Side-chain chemistry of a minibinder against a bacterial blue copper domain protein

Target sequence: MFLLLLITSPLAAEVHIVKIKDFNYHPADLTIRQGDTVLWINEMPYGHWVISGVDIRHDNNFFSPLLLKDHKFSHTFKDAIVQDYYCPIHSMQGRITVLEAEGSASDKKAPEKKKRRRRRR

Starting binder sequence: MKKYEIDEEKFKEVFGLKDGEKIEASLKYNEEKKVLEVEVEIHTSDITIYIDLEFDEEGYLVRQIVEMDGDDPIIVEDFDVNIDLKLFLKQ

Folding the sequences together gives this model.
Amino acid sequence: MFLLLLITSPLAAEVHIVKIKDFNYHPADLTIRQGDTVLWINEMPYGHWVISGVDIRHDNNFFSPLLLKDHKFSHTFKDAIVQDYYCPIHSMQGRITVLEAEGSASDKKAPEKKKRRRRRR
Amino acid sequence: MKKYEIDEEKFKEVFGLKDGEKIEASLKYNEEKKVLEVEVEIHTSDITIYIDLEFDEEGYLVRQIVEMDGDDPIIVEDFDVNIDLKLFLKQ
């Protein structure tokens, strides 16, 4: 009996790398799709944070620990949003634009049928 | 209790602080949690950042709390990085 492991390609999800170098995020502006993961890698000898929010006001979506050289932090983006993030110590700012996944239900409408309300009268 | 002495210059190095930016740090042992707590205040030109770092008995960071000027604290516990207390101590 041959056990066939279903190797489903995850429909999915790409991993996008953002490097922390030169006191900034590279790229500072990144566009991804719902379900994708962003992986931050600190290439600097100084500690940095990746904190979701605008202008040092966090929005409770994600928070990295202090990232030392070569430390990594990842976050998977499930919602179609525009997510700003920052490091408060060095005034570094970045933005992730999260597009709806292709074929998501949001743009896929059932075939349009003329809607008849039942007569309740 | 082991004696630990914080080195503010090592904090400035780790955080890459500019001249004129200040850091204040203190260390205490929490017997209930069995952790060393390092309380840090960083004064940049624009903001004060309050940081609590909790290190286990092996000296590795296990909890981080970050609070920026009038905002709610951010607690980070489940992270895949190693930060050694010795980075912040005098030799």
């Amino acid at each position: 009996m041959f056990l066939l492991l279903l190797i489903t390609s995850p429909l999915a999800a790409e991993v996008h790398i953002v490097k922390i170098k030169d006191f900034n995020y590279h790229p500072a502006d990144l566009t991804i799709r719902q379900g994708d993961t962003v992986l931050w890698i600190n290439e600097m000898p100084y500690g940095h944070w990746v904190i979701s929010g605008v202008d040092i006001r966090h929005d409770n979506n994600f928070f990295s620990p202090l990232l030392l050289k070569d430390h990594k932090f990842s976050h998977t983006f499930k919602d179609a949003i525009v997510q700003d993030y920052y490091c408060p110590i060095h005034s570094m700012q970045g933005r992730i634009t999260v597009l709806e996944a292709e074929g998501s239900a949001s743009d896929k409408k059932a075939p349009e049928k003329k809607k008849r309300r039942r007569r309740r009268r | 209790m082991k004696k630990y002495e914080i080195d503010e210059e090592k904090f400035k190095e780790v955080f890459g602080l500019k001249d004129g930016e200040k850091i204040e740090a203190s260390l205490k042992y929490n017997e209930e949690k069995k952790v060393l707590e390092v309380e840090v205040e960083i004064h940049t030109s624009d903001i004060t950042i309050y940081i609590d770092l909790e290190f286990d008995e092996e000296g590795y960071l296990v909890r981080q709390i970050v609070e920026m000027d009038g905002d709610d604290p951010i607690i980070v516990e489940d992270f895949d990085v190693n930060i050694d207390l010795k980075l912040f101590l005098k030799q």

The target is a bacterial blue (type 1) copper domain-containing protein, and the binder is a 91-residue minibinder. The site is formed largely from loops. Target Trp49, Leu66, Pro88 and Ile89 offer a nonpolar surface to the binder's first helix and third and fourth strands, while target Ile51, His58, Phe63 and Pro65 meet its fifth strand. Exposed backbone groups of target Gly47, Leu66 and His90 supply hydrogen-bond partners.

All structures and effects described here are predicted; none is measured. Each mutant is made from the working design, meaning the best binder so far, and is compared with it. Mutated residues always belong to the binder.

1. Introduce methionine in place of both Glu13 and Val81, with tryptophan in place of Leu87, and the result is a steep decline in predicted binding. Met81 keeps valine's contacts with target Pro65 and His71, and Trp87 rests against target Leu68, which leucine only grazed. However, binder Val76 loses target Ser64 and binder Ile83 loses target Leu66, so the added bulk may displace existing packing.

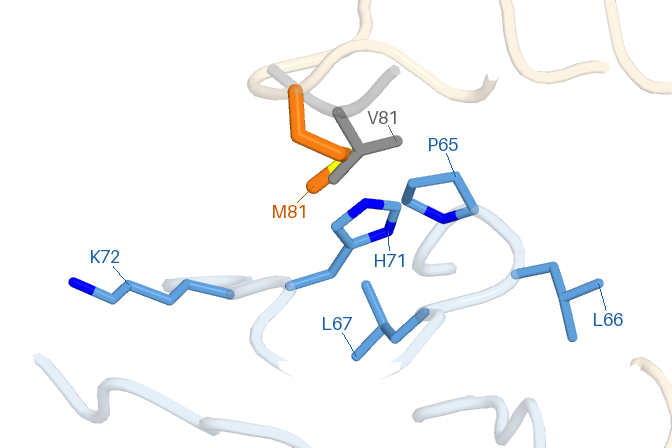
Methionine in place of Val81 near target Pro65 and His71, with the old side chain gray, the new one orange and target residues blue. The close-ups each come from a single predicted structure, whose polar contacts are dashed; some don't hold up in repeat predictions, and the text doesn't count them.

2. With tryptophan in place of both Ile47 and Ile49, and histidine in place of Ile74, binding is expected to fall far below that of the working design. Both tryptophans lie against target Ile56, but position 49 gives up target Ile89, and binder Met68 leaves target Tyr86 and Pro88. His74 trades packing against target Ile51 for a hydrogen bond to target Asn60. The new contacts apparently cannot repay the lost nonpolar ones.

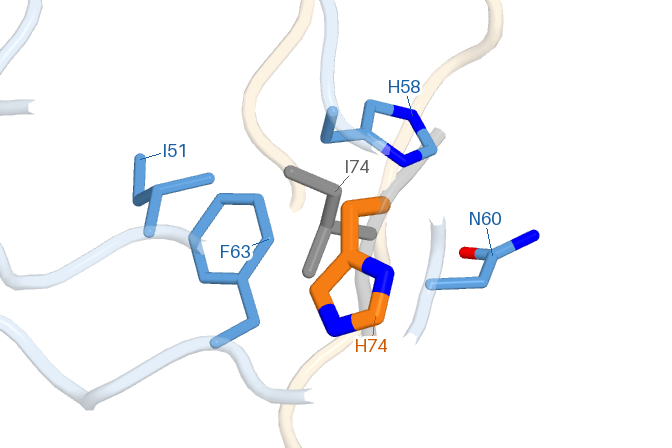
Histidine in place of Ile74, with target Ile51, His58, Asn60 and Phe63.

3. Computed for histidine in place of Phe15, threonine in place of Ile42, isoleucine in place of Asp72 and glutamate in place of Val81: much weaker binding. No reliable placement of the binder emerges, so its new contacts are unknown. Phe15 had covered target Trp49, Leu66 and Ile89, and a more polar ring there is one plausible cause among several.

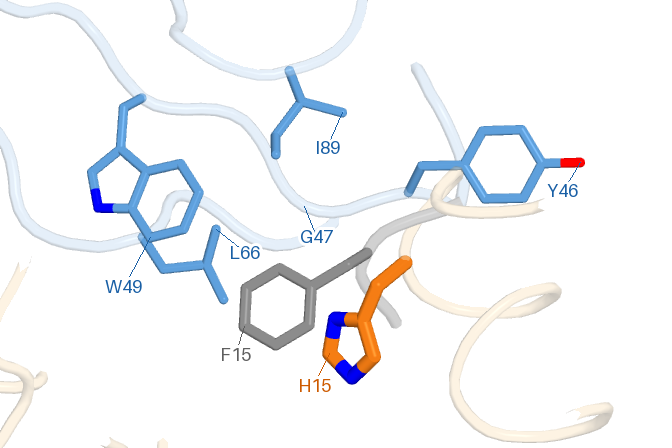
Histidine in place of Phe15, with target Trp49, Leu66 and Ile89.

4. The complex with phenylalanine in place of Ile47, tyrosine in place of Ile49, serine in place of Asp71 and alanine in place of Val76 is predicted to be looser. Tyr49 hydrogen-bonds to the backbone of target Pro88 but, like tryptophan before it, loses target Ile89. Ser71 lets go of target His58, and Ala76 retains only target Phe63. Any of these losses could contribute.

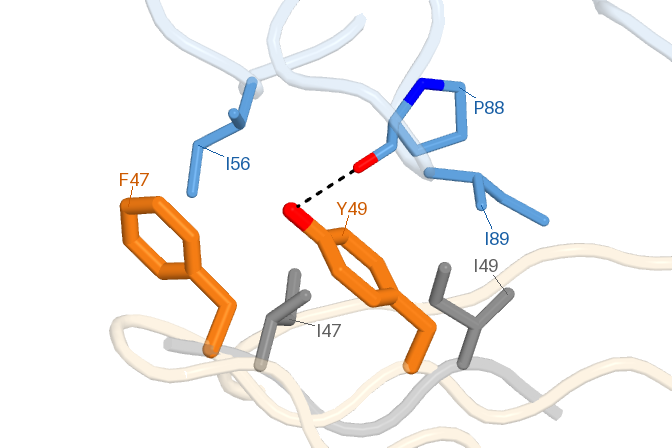
Tyrosine in place of Ile49 and phenylalanine in place of Ile47, with target Ile56, Pro88 and Ile89.

5. Introduce alanine in place of Gly16, lysine in place of Asp46 and leucine in place of Ile49, and predicted binding improves. Ala16 exchanges glycine's backbone hydrogen bond to target His90 for packing against target Phe23 and Tyr46. Leu49, branching farther from the backbone, reaches target Trp49 while keeping Pro88 and Ile89. Binder Leu17 and Ile42 also settle against target Ile89, whereas Lys46 merely brushes target Ser91. Fuller nonpolar packing probably explains the gain, and all three mutations enter the working design.

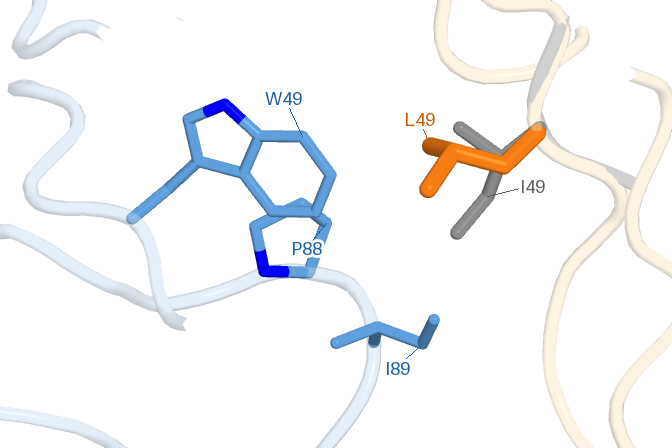
Leucine in place of Ile49, with target Trp49, Pro88 and Ile89 and the earlier binder superposed on the mutant's pose.

6. With glycine in place of Ala16, isoleucine in place of Leu49 and alanine in place of Ile65, binding is expected to decrease. The two reversions remove the packing just gained against target Phe23, Tyr46 and Trp49, and binder Leu17 leaves target Ile89. This supports the packing explanation, although Ala65, which has no lasting target contact, could also weaken the binder's fold.

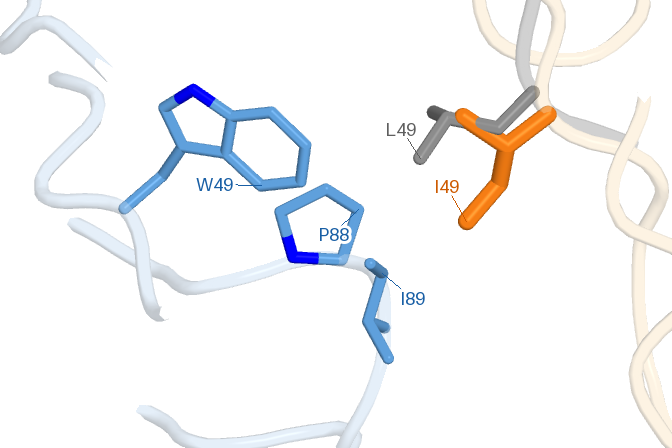
Isoleucine in place of Leu49, with target Trp49, Pro88 and Ile89.

7. For lysine in place of Phe15, glutamate in place of Asp52 and alanine in place of Phe79, the computed result is far weaker binding. The complex is too uncertain to read contacts from. Lysine would bring a charge to the nonpolar patch around target Trp49, and alanine removes the ring that lay on target Pro65; both are plausible costs.

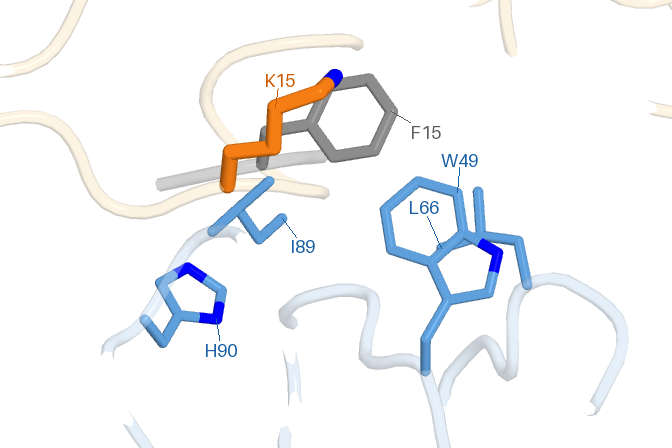
Lysine in place of Phe15, with target Trp49, Leu66, Ile89 and His90.

8. A binder bearing leucine in place of Phe15, lysine in place of Gln64 and glutamate in place of Asp72 is predicted to form a much looser complex. Leu15 keeps phenylalanine's partners, but the binder shifts on the target. Lys64 loses the hydrogen bond to the backbone of target Leu66, and position 72 loses its bond to target His58. Retaining a nonpolar residue at 15 is evidently not enough here.

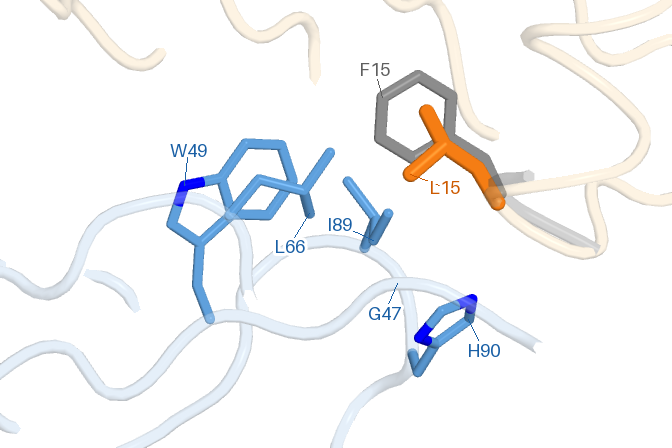
Leucine in place of Phe15, with target Trp49, Leu66, Ile89 and His90.

9. Put valine in place of Glu13, glutamine in place of Tyr50, tryptophan in place of Asp52 and methionine in place of Gln64, and predicted binding drops sharply. No dependable pose is found. Of the replaced residues, only Gln64 engaged the target firmly, and methionine cannot reproduce its hydrogen bond to the backbone of target Leu66. The mutations at 50 and 52 might also disturb the binder's own sheet.

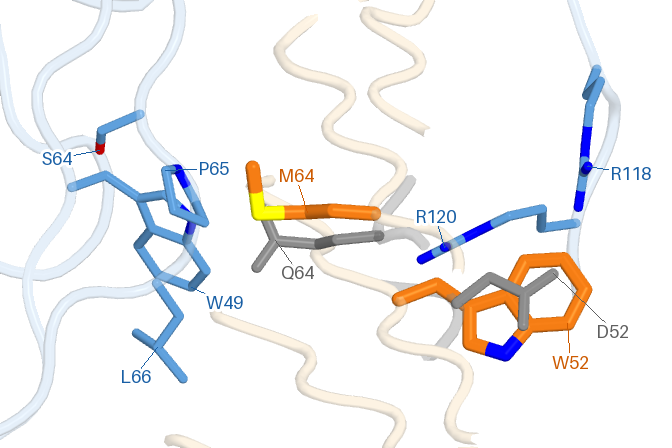
Methionine in place of Gln64 and tryptophan in place of Asp52, superposed on the earlier pose, with target Trp49, Pro65, Leu66, Arg118 and Arg120.

10. Once the mutant carries serine in place of Phe15, glutamine in place of Ala16, isoleucine in place of Pro73 and methionine in place of Ile74, binding is expected to decrease greatly. Gln16 and Met74 preserve their predecessors' partners. Ser15 keeps the backbone hydrogen bond to target His90 but abandons target Trp49, Leu66 and Ile89, suggesting that this bond cannot substitute for side-chain packing. Binder Val66 also loses target Trp49.

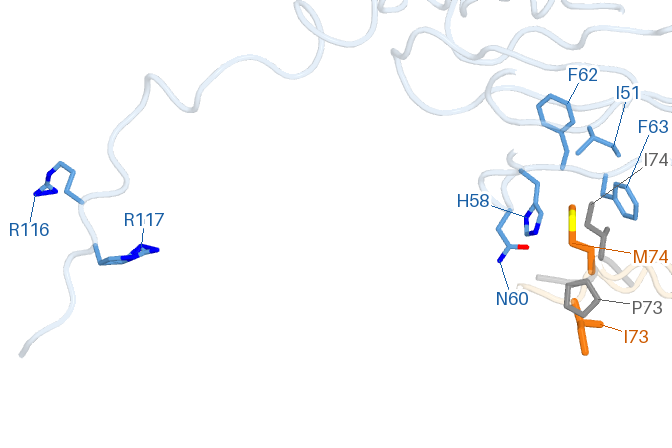
Methionine in place of Ile74 and isoleucine in place of Pro73, with target Ile51, His58 and Phe63.

11. Computed for asparagine in place of Val14, tryptophan in place of Pro73 and aspartate in place of Ile74: much weaker binding. Asn14 retains the main-chain bond to target Gly47, and Trp73 gains target Asn60 and Phe63. Asp74 leaves target Ile51, His58 and Phe63 for a salt bridge with Arg116 in the target's basic tail, probably a poor exchange for buried hydrophobic surface.

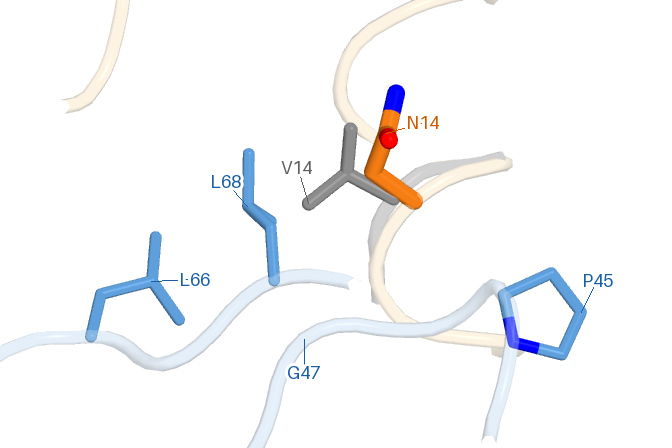
Asparagine in place of Val14, with target Pro45, Gly47, Leu66 and Leu68.

12. The complex with glycine in place of Ala16, alanine in place of Asp71 and isoleucine in place of Val76 is predicted to be about as tight as before. Gly16 gives up packing against target Phe23 and Tyr46, and Ala71 loses the bond to target His58, while Ile76 adds target Phe63. Either the losses are minor or the gains offset them. The working design is unchanged.

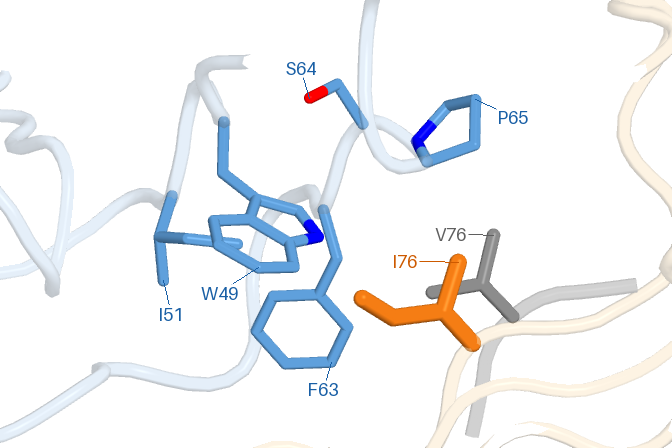
Isoleucine in place of Val76, with target Phe63, Ser64 and Pro65.

13. Introduce isoleucine in place of Phe15, glycine in place of Glu54, histidine in place of Val81 and methionine in place of Leu87, and modelled binding declines. Ile15 no longer reaches target Leu66, His81 loses target Pro65, and binder Leu17 and Ile42 withdraw from target Ile89. The contact Met87 makes with target Leu68 seems insufficient compensation.

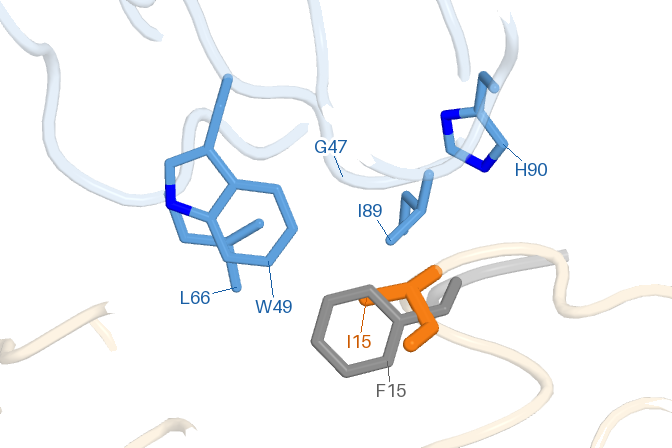
Isoleucine in place of Phe15, with target Trp49, Leu66 and Ile89.

14. With glutamate in place of Gln64, leucine in place of Ile74, asparagine in place of Val81 and proline in place of Asn82, binding is expected to increase. Glu64 keeps the bond to the backbone of target Leu66 and adds one to target Trp49, as suits a carboxylate with two acceptor oxygens. Leu74 retains isoleucine's partners. Asn81 trades target Pro65 for a bond to the backbone of target Lys72, while Pro82 loses a backbone bond to target His71. The new hydrogen bonds may underlie the gain, though none is isolated. All four mutations are carried forward.

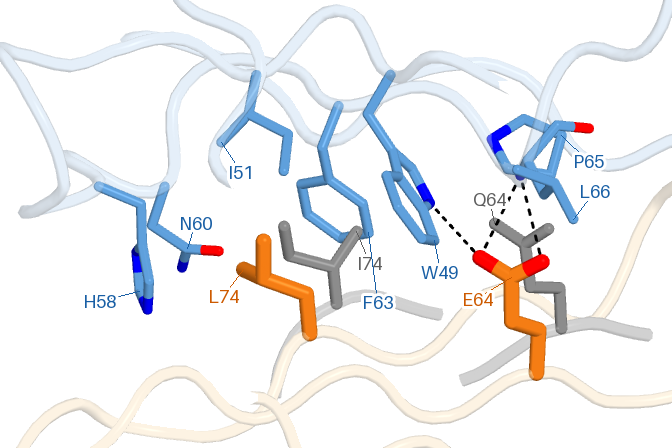
Glutamate in place of Gln64 and leucine in place of Ile74, with target Trp49, Ile51, His58, Phe63 and Leu66.

15. For isoleucine in place of Phe15, tryptophan in place of Asp56 and leucine in place of Val76, computed binding is weaker. This time Ile15 holds target Leu66 but loses Trp49 and Ile89, again apparently too small to span the patch. Leu76 adds target Ser64, and Trp56 finds no stable partner on the target.

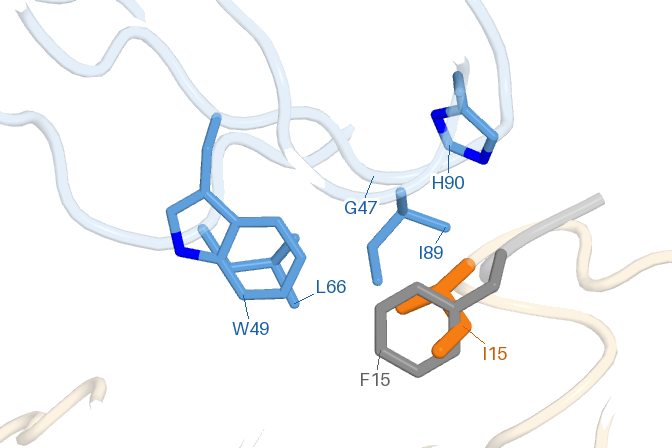
Isoleucine in place of Phe15, with target Trp49, Leu66, Ile89 and His90.

16. A binder bearing leucine in place of Val66, glutamate in place of Met68 and threonine in place of Val76 is predicted to form a tighter complex. Binder Leu66 stays against target Trp49 with a larger side chain. Glu68 loses target His58 but still lies along target Tyr86 and Pro88, and now hydrogen-bonds to the tyrosine. Thr76 keeps target Pro65 but not Phe63. The added bond or a better fit at 66 may outweigh the losses, and all three mutations join the working design.

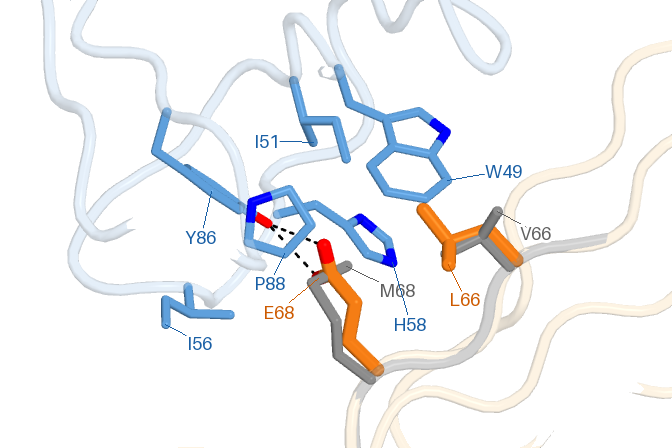
Glutamate in place of Met68 and leucine in place of Val66, with target Trp49, Tyr86 and Pro88.

17. Put aspartate in place of Phe15, alanine in place of Asp71, valine in place of Leu74 and tyrosine in place of Thr76, and predicted binding falls steeply. The binder cannot be placed with confidence. Likely liabilities include a charge facing the nonpolar patch at target Trp49, removal of the salt bridge that Asp71 now makes with target Arg57, and a shorter side chain at 74.

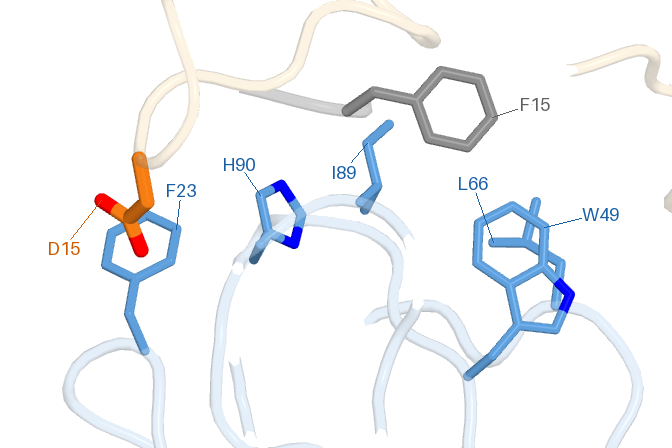
Aspartate in place of Phe15, superposed on the earlier pose, with target Trp49, Leu66 and Ile89.

18. With aspartate in place of Lys46, valine in place of Ile47 and isoleucine in place of Glu68, binding is expected to stay roughly level. Hydrogen bonds to target Ser91 and Tyr86 disappear, but Val47 still touches target Ile56, and Ile68 covers target Ile56, Tyr86 and Pro88. Extra packing may substitute for the polar contacts. These mutations are not adopted.

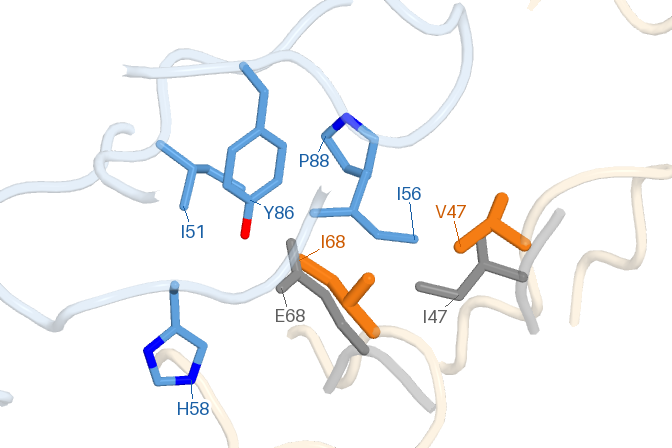
Isoleucine in place of Glu68 and valine in place of Ile47, with target Ile56, Tyr86 and Pro88.

19. Computed for tryptophan in place of Leu17, aspartate in place of Lys46 and isoleucine in place of Leu74: far weaker binding. Trp17 leaves target Ile89 for target Phe23 and His90. Binder Phe15 loses its backbone bond to that histidine, and binder Ala16 loses target Phe23 and Tyr46. Since Ile74 keeps the same partners and Asp46 was tolerated in mutant 18, crowding by the tryptophan is a reasonable, unproven explanation.

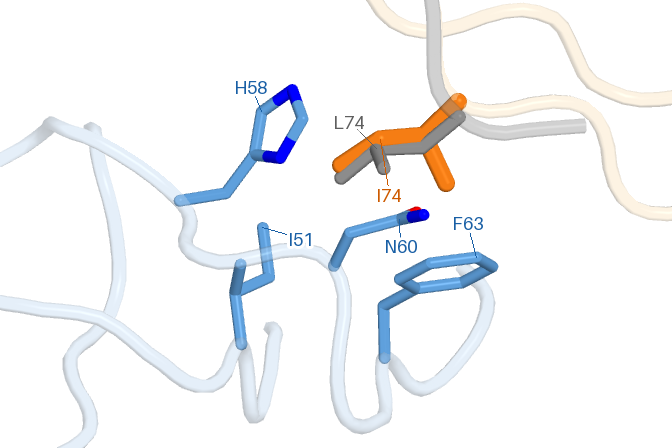
Isoleucine in place of Leu74, with target Ile51, His58, Asn60 and Phe63.

The best design is mutant 16, which also carries the mutations of mutants 5 and 14. It is predicted to bind far better than the starting binder, and its interface is modelled with confidence.

Final binder sequence: MKKYEIDEEKFKEVFALKDGEKIEASLKYNEEKKVLEVEVEIHTSKITLYIDLEFDEEGYLVREILEEDGDDPLITEDFDNPIDLKLFLKQ

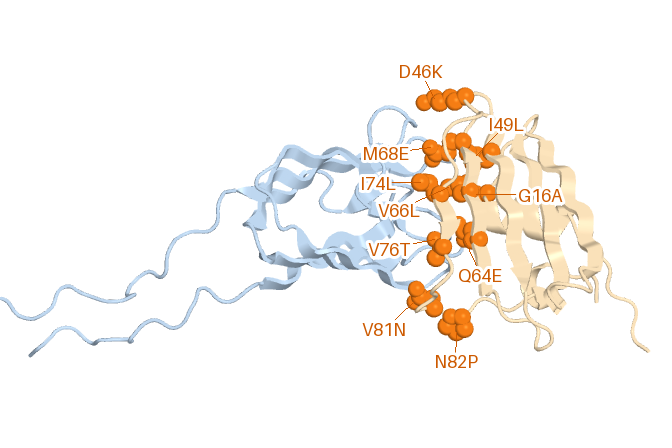
The final complex, with the target pale blue, the binder pale orange and side chains that differ from the start as orange spheres.

The predictions favor a closely fitted nonpolar center, although mutations always came in groups and individual roles remain inferences. Phenylalanine at binder position 15 spans target Trp49, Leu66 and Ile89, and every mutant replacing it fares worse. Leucine suits position 49, against target Pro88 and Ile89, and leucine or isoleucine suits position 74, against target Ile51, His58 and Phe63. Binder Ala16, Leu17 and Leu66 extend this packing while leaving the backbone bonds to target Gly47 and His90 intact.

Around that center, the predictions favor polar groups with defined partners: glutamate at 64 for target Trp49 and the backbone of target Leu66, and asparagine at 81 for the backbone of target Lys72. Position 68 accepts glutamate or isoleucine against target Tyr86, and positions 46, 47 and 76 allow some variation. The models argue against small or charged residues at 15, polar residues at 74, lysine or methionine at 64, and large aromatic rings at 17 or 49, where new contacts appear to come at the expense of established ones.